The target is single-stranded DNA-binding protein from Priestia aryabhattai.

Target sequence: MAIITVCGNVGNAEFRYSPNGHPVLTVSIADKRWNFKDEKEETYWIRAVWFGERAEKLANSIPKAKVISVTGKEAYKIYEGKIDRSIDPLDHTILQFKANDDTSPRNDTNQQQEESYPPPSDKDIPFL

Starting minibinder: GKHPLRIHILYVRLKKDLNMVEAYKEMVRIANRYLEKNPEKYKDADILIIMAIQPKGTRFAMEITLGRENGKPKIVDAVIRQLPN

None of these binders has been made or tested, and all structures and binding effects are computed predictions.

Is the p.Val21Tyr variant a poorer binder than the incumbent, the starting design?

Prediction: Yes, poorer, so it is dropped. Val21, in the binder's helix, rests against target Phe15 and Glu56. Tyrosine keeps both contacts and adds hydrogen bonds to target Tyr17 and Glu56, but the binder shifts and its Lys41 loses a salt bridge to target Asp122. Accommodating the ring may cost more than the new bonds repay.

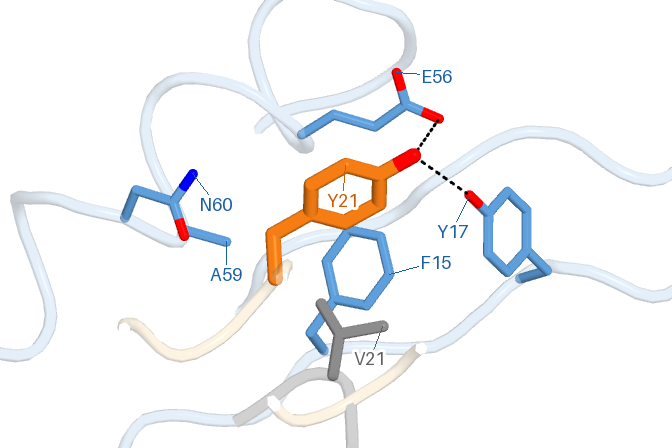
Binder p.Val21Tyr, old side chain gray and new orange, with target Phe15, Tyr17, Glu56 and Asn60 in blue. Here and below, any dashes link polar atoms that lie close in one sampled model; some don't hold up in repeat predictions, and the text doesn't count them.

Could you say whether p.Arg81Phe + p.Asn85Gln is favourable for binding?

Prediction: No, highly unfavourable, and the incumbent stays. Arg81, on the binder's fourth strand, lies against target Asn12 and Glu14, while binder loop residue Asn85 has no stable partner. The variant cannot be placed reliably. Phenylalanine plausibly suits those polar neighbours poorly, though the mutations are not separated.

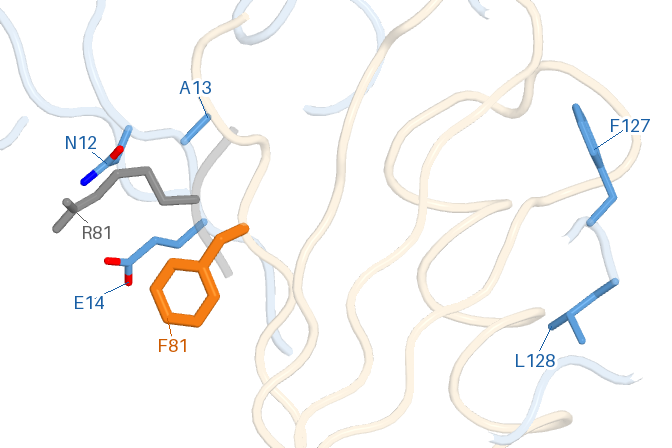
Binder p.Arg81Phe with target Asn12, Glu14 and Phe127.

Does binding get worse or better with p.Lys15Tyr + p.Gly57Asn?

Prediction: Most likely neither, so the incumbent stays. Binder loop position 15 trades target Gln113 and Ser116 for Pro118. On the third strand, the new Asn57 touches target Pro105 and hydrogen-bonds to the backbone of Thr103. Binder Lys41 loses its salt bridge, so gains and losses may cancel.

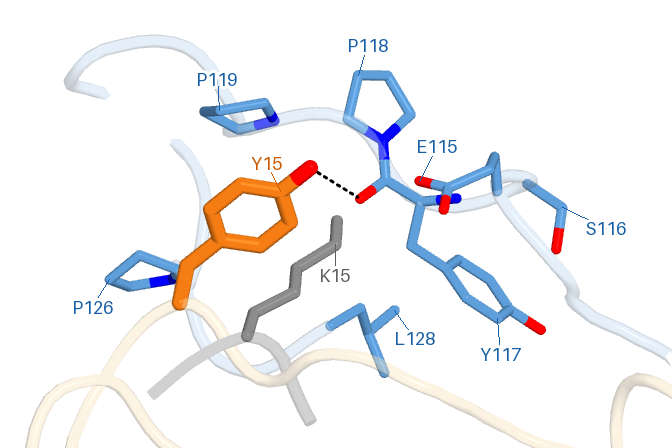
Binder p.Lys15Tyr with target Ser116, Tyr117 and Pro118.

I need a binder at least as good as the incumbent. Does p.Met20Ile + p.Met51Gln clear that bar?

Prediction: No, it falls far short. Met20, in the binder's helix, nestles against target Phe15, Ala59 and Pro63. Shorter, branched isoleucine misses Pro63, and the backbone hydrogen bonds from binder positions 20 and 21 to target Asn60 disappear. Position 51 has no steady contact either way, but glutamine could unsettle the second strand.

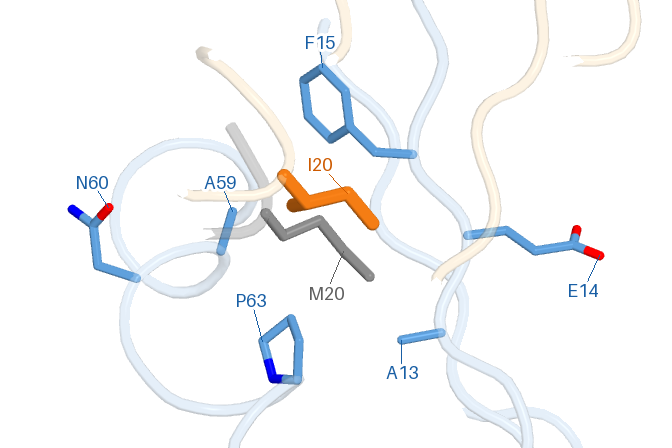
Binder p.Met20Ile with target Phe15, Ala59, Asn60 and Pro63.

Is the p.Arg81Tyr variant a poorer binder than the incumbent?

Prediction: Yes, far poorer. Tyrosine still touches target Glu14 but loses Asn12, and binder Val79 slips away from Glu14. Both variants with a ring at position 81 fare badly, suggesting that a flexible, positive side chain suits this acidic spot.

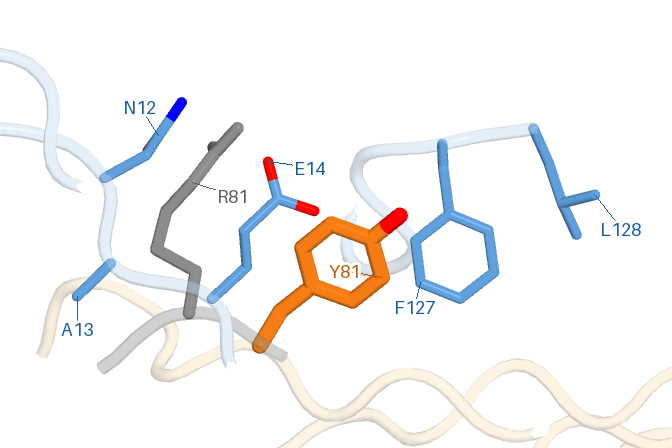
Binder p.Arg81Tyr with target Asn12, Glu14 and Phe127.

Is p.Glu26Asp + p.Leu83Lys a favourable change for binding?

Prediction: Yes, favourable, and both mutations enter the incumbent. Helix position 26 gives up a glancing contact with target Tyr117, while loop position 83, previously unengaged, now grazes target Asn12 and Lys98. As the binder resettles, its Met20 reaches target Ala13 and its Pro84 reaches target Gly11, although its Lys41 salt bridge breaks. This trial cannot divide the credit.

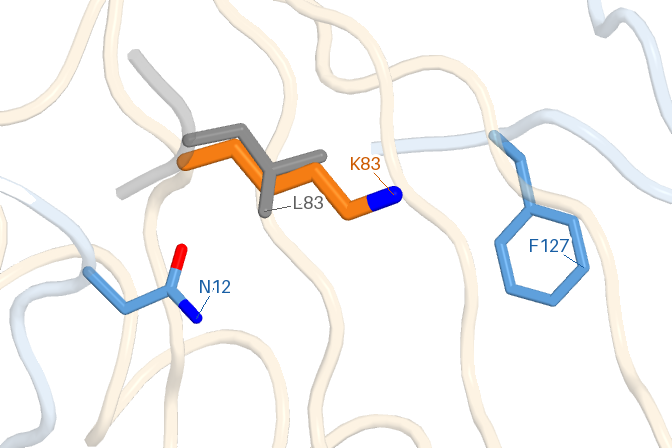
Binder p.Leu83Lys with target Asn12 and Phe127.

Can you tell me whether binding gets worse or better with p.Tyr11Arg?

Prediction: Better, most likely, and it is carried forward. Tyr11, on the binder's first strand, leans on target Pro119, whereas arginine finds no lasting partner. The benefit may be indirect: binder Lys15 now meets target Glu114 and Glu115, and binder Asn19 hydrogen-bonds to target Lys64. Added positive charge may also suit the target's acidic tail.

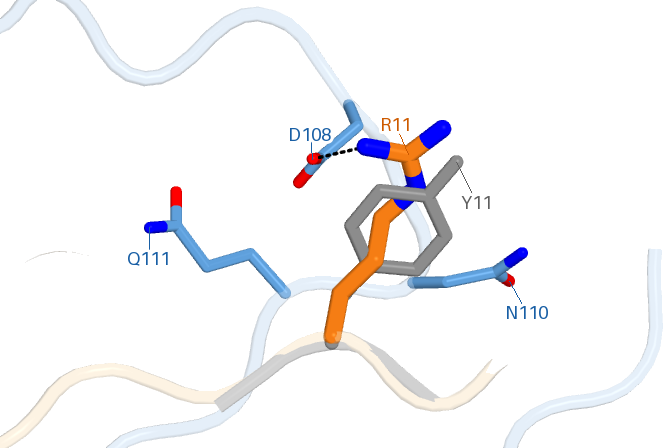
Binder p.Tyr11Arg, the old binder overlaid on the new pose, with target Asp108, Asn110 and Gln111.

Does p.Val12Tyr + p.Tyr24Leu at least match the incumbent?

Prediction: No, it falls far short. First-strand position 12 has no steady contact before or after. In the helix, leucine touches target Phe15 and Tyr17 as tyrosine does, but may fit those rings less well. The recent gains at binder Lys15 and Asn19 vanish, and either mutation could be responsible.

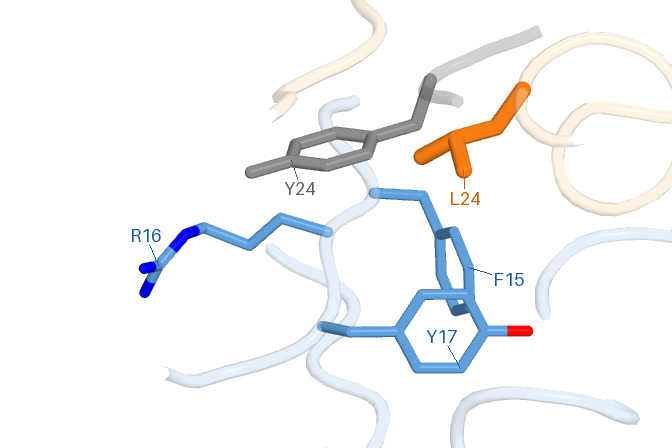
Binder p.Tyr24Leu with target Phe15, Arg16 and Tyr17.

Is the p.Asp26Glu variant a poorer binder than the incumbent?

Prediction: Yes, poorer, so binder Asp26 stays. This reversal isolates one half of the earlier pair and supports the shorter acid. Neither side chain holds the target, so direct contacts do not explain it, but the shifted binder loses hydrogen bonds from its Asn19 and its Met20 backbone to target Lys64 and Asn60, respectively.

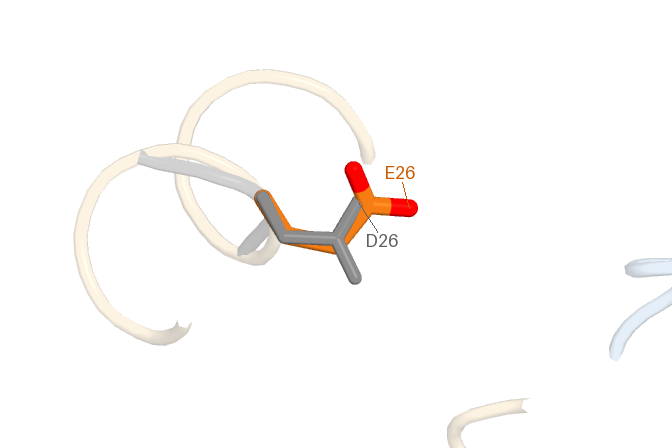
Binder p.Asp26Glu, the old binder overlaid on the new pose, with no target residue near enough to draw.

Could you say whether p.Val79Ala is favourable for binding?

Prediction: No, unfavourable. On the binder's fourth strand, both valine and alanine touch target Glu14 and Arg16. Alanine offers less surface and is less inclined to form a strand, which may loosen this edge. Binder Asn19 also loses its bond to target Lys64.

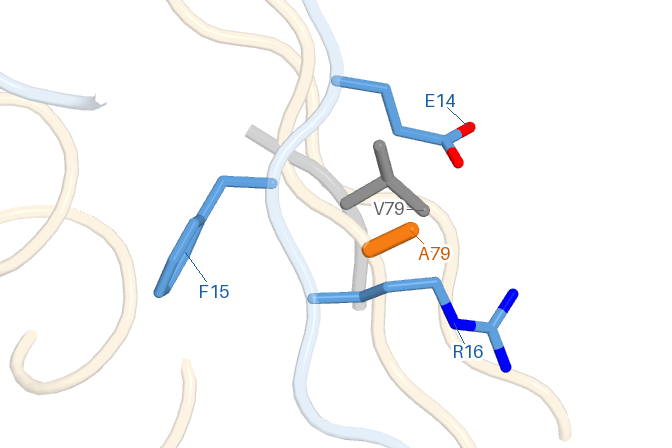
Binder p.Val79Ala with target Glu14, Phe15 and Arg16.

Does binding get worse or better with p.Lys37Asp?

Prediction: Worse, most likely. This helix position has no stable target partner with either charge, yet the binder moves and loses hydrogen bonds to target Lys64 and Asn60. Longer-range repulsion from the acidic tail is possible, but the contacts do not establish it.

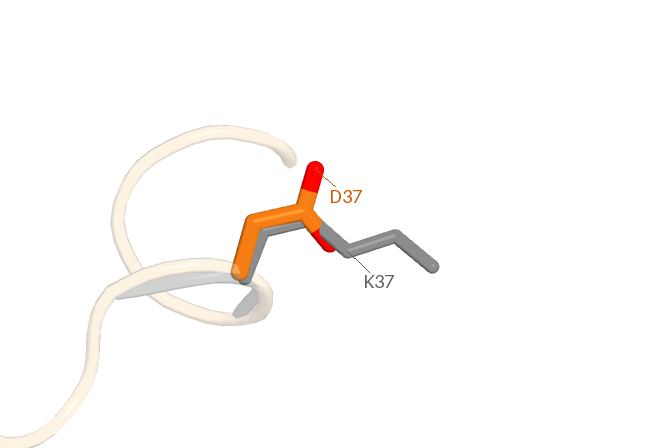
Binder p.Lys37Asp, the old binder overlaid on the new pose, with no target residue near enough to draw.

With the incumbent as the bar, does p.Pro84Ile clear it?

Prediction: No, it falls short. Pro84, in the binder's terminal loop, sits against target Gly11. Isoleucine meets target Lys98 instead, and binder Lys15 parts from target Glu114 and Glu115. Proline's rigid ring may help keep this end in place.

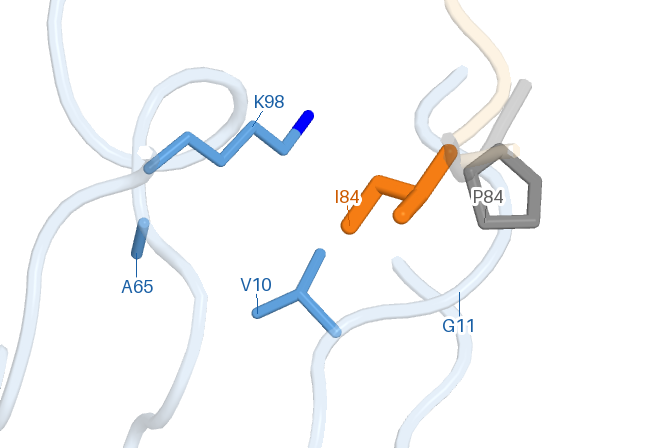
Binder p.Pro84Ile, the old binder overlaid on the new pose, with target Gly11 and Lys98.

Is the p.Met20Gln variant a poorer binder than the incumbent?

Prediction: Yes, far poorer. Glutamine retains the backbone hydrogen bond to target Asn60 and the contact with Pro63, but loses Ala13, Phe15 and Ala59. Since it is similar in length to methionine, its polar amide is the likely mismatch with this hydrophobic patch.

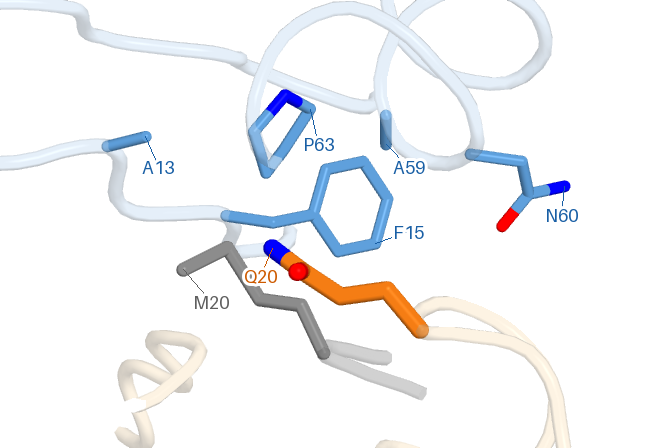
Binder p.Met20Gln with target Ala13, Phe15, Ala59, Asn60 and Pro63.

Is p.Glu63Lys a favourable change for binding?

Prediction: Yes, favourable, and it joins the incumbent. On the binder's third strand, glutamate has no steady partner, whereas lysine lies against target Phe127. Binder Ile49 gains target Leu128, and binder Met51 and Ala61 gain target Pro126, although Lys15 loses the two target glutamates. Lysine's long hydrocarbon stem and positive charge may help the hydrophobic tip of the acidic tail settle on the sheet.

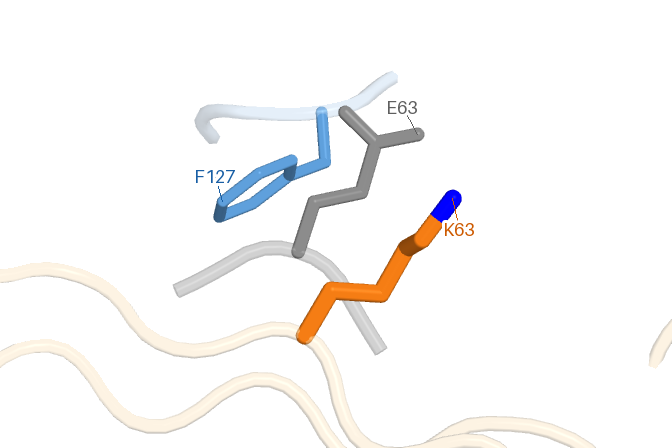
Binder p.Glu63Lys with target Phe127.

Can you tell me whether binding gets worse or better with p.Arg13Gln + p.Ala61Met?

Prediction: Worse, most likely. First-strand position 13 loses its backbone pairing with target Gln113. Binder Ala61 touches target Pro126 and Phe127, but methionine keeps only Pro126, and binder Ile49 loses target Leu128. Extra bulk may crowd the tail, though this pair alone cannot show that.

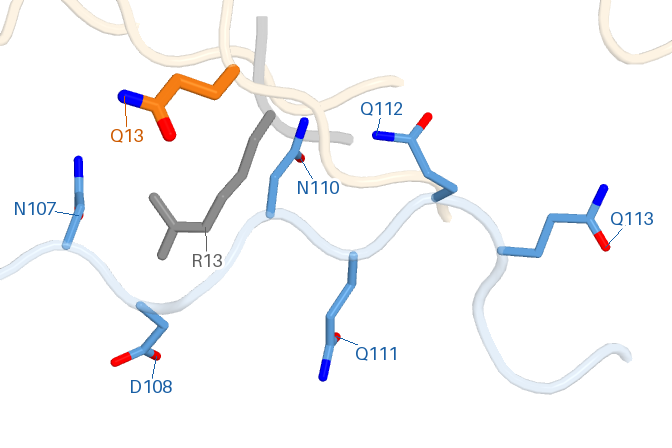
Binder p.Arg13Gln with target Asn110, Gln112 and Gln113.

Is the p.Lys41Pro variant at least as good a binder as the incumbent?

Prediction: Yes, it roughly matches the incumbent, but does not replace it. Binder Lys41 no longer has its early salt bridge, and proline makes no lasting target contact either. This loop apparently tolerates the stiffer residue.

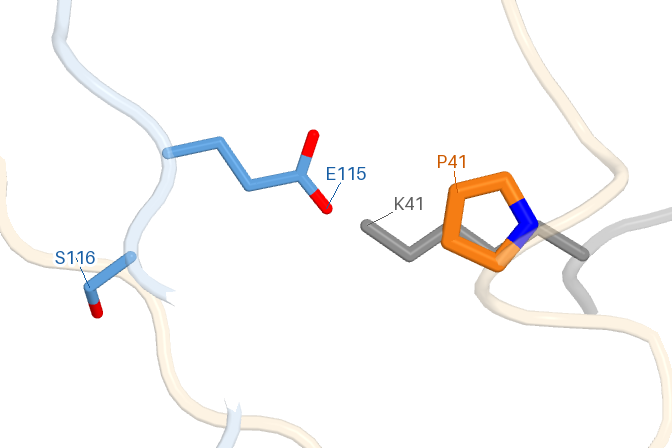
Binder p.Lys41Pro with target Glu115 and Ser116.

Does p.Arg13Gln alone make a poorer binder than the incumbent?

Prediction: No, a roughly equivalent one, and arginine stays. The backbone bond to target Gln113 gives way to a faint contact with target Asn110, at little apparent cost. This points to p.Ala61Met, alone or in combination, as the source of the earlier setback.

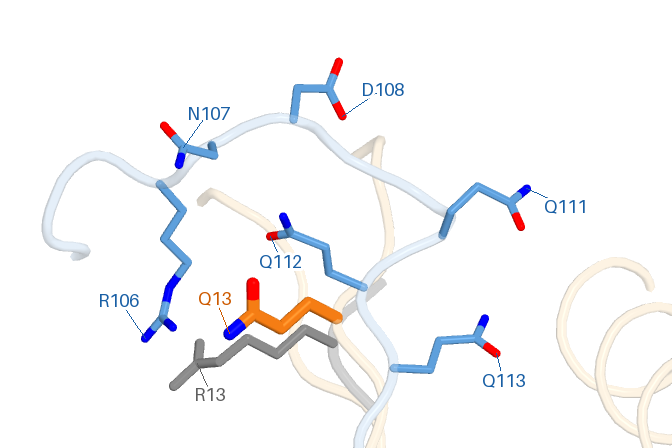
Binder p.Arg13Gln with target Asp108, Gln111 and Gln113.

Could you say whether p.Lys41Tyr + p.Val79Asp is favourable for binding?

Prediction: No, highly unfavourable. Binder position 41 remains unengaged. Aspartate at 79 still touches target Arg16, but puts a negative charge beside target Glu14, where valine makes contact. Binder Lys83 also loses a backbone hydrogen bond to target Lys98. Repulsion is the likeliest cause, though the aspartate is not tested alone.

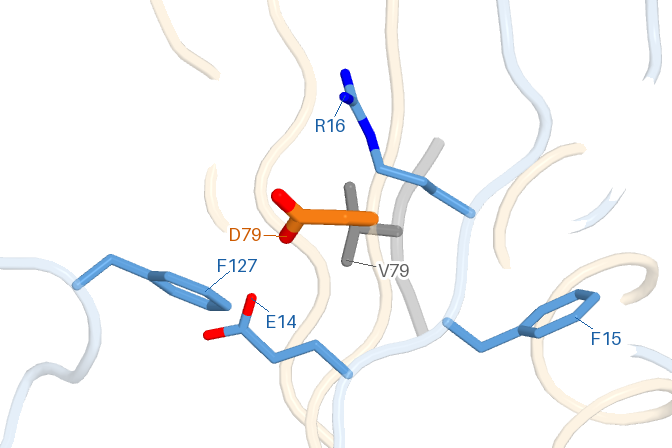
Binder p.Val79Asp with target Glu14, Phe15 and Arg16.

The best design overall carries p.Tyr11Arg + p.Glu26Asp + p.Glu63Lys + p.Leu83Lys. It is predicted to bind far better than the starting design, with a confidently modelled interface.

Final sequence: GKHPLRIHILRVRLKKDLNMVEAYKDMVRIANRYLEKNPEKYKDADILIIMAIQPKGTRFAMKITLGRENGKPKIVDAVIRQKPN

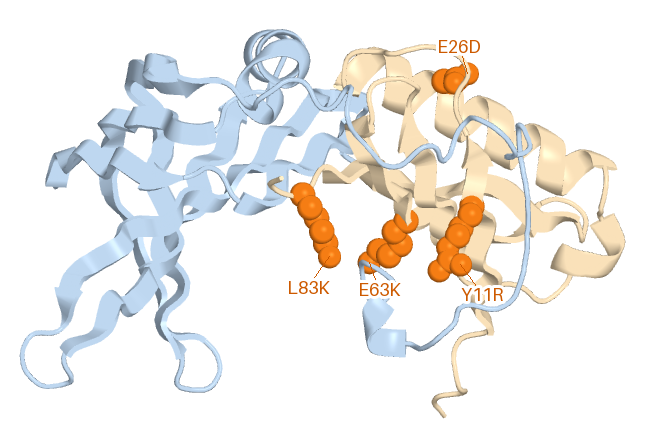
The whole final complex, target pale blue and binder pale orange, with side chains that differ from the start as orange spheres.

The predictions favour a binder that grips three parts of this target. At the patch around target Phe15, Ala59 and Pro63, they favour a helix offering flexible, hydrophobic Met20 and compact Val21, both hydrogen-bonded through their backbones to target Asn60, probably with aromatic Tyr24 alongside.

Along the target's strand, binder Ile80 and Gln82 pair backbone to backbone with target Phe15 and Ala13. The preferred binder neighbours are branched, uncharged Val79, positive Arg81 facing target Glu14, and rigid Pro84. Binder Asp77 adds a salt bridge to target Arg16.

For the target's tail, from Ile125 to Leu128, the predictions favour a binder sheet with nonpolar Ile49 and Met51, lysine at 63, and probably a small residue at 61. Binder Arg11, Asp26 and Lys37 are also preferred, despite lacking steady contacts.

The predictions argue against a polar side chain at binder position 20, a bulky ring at 21 or 81, a smaller or acidic residue at 79, and negative charge at 37 or 63.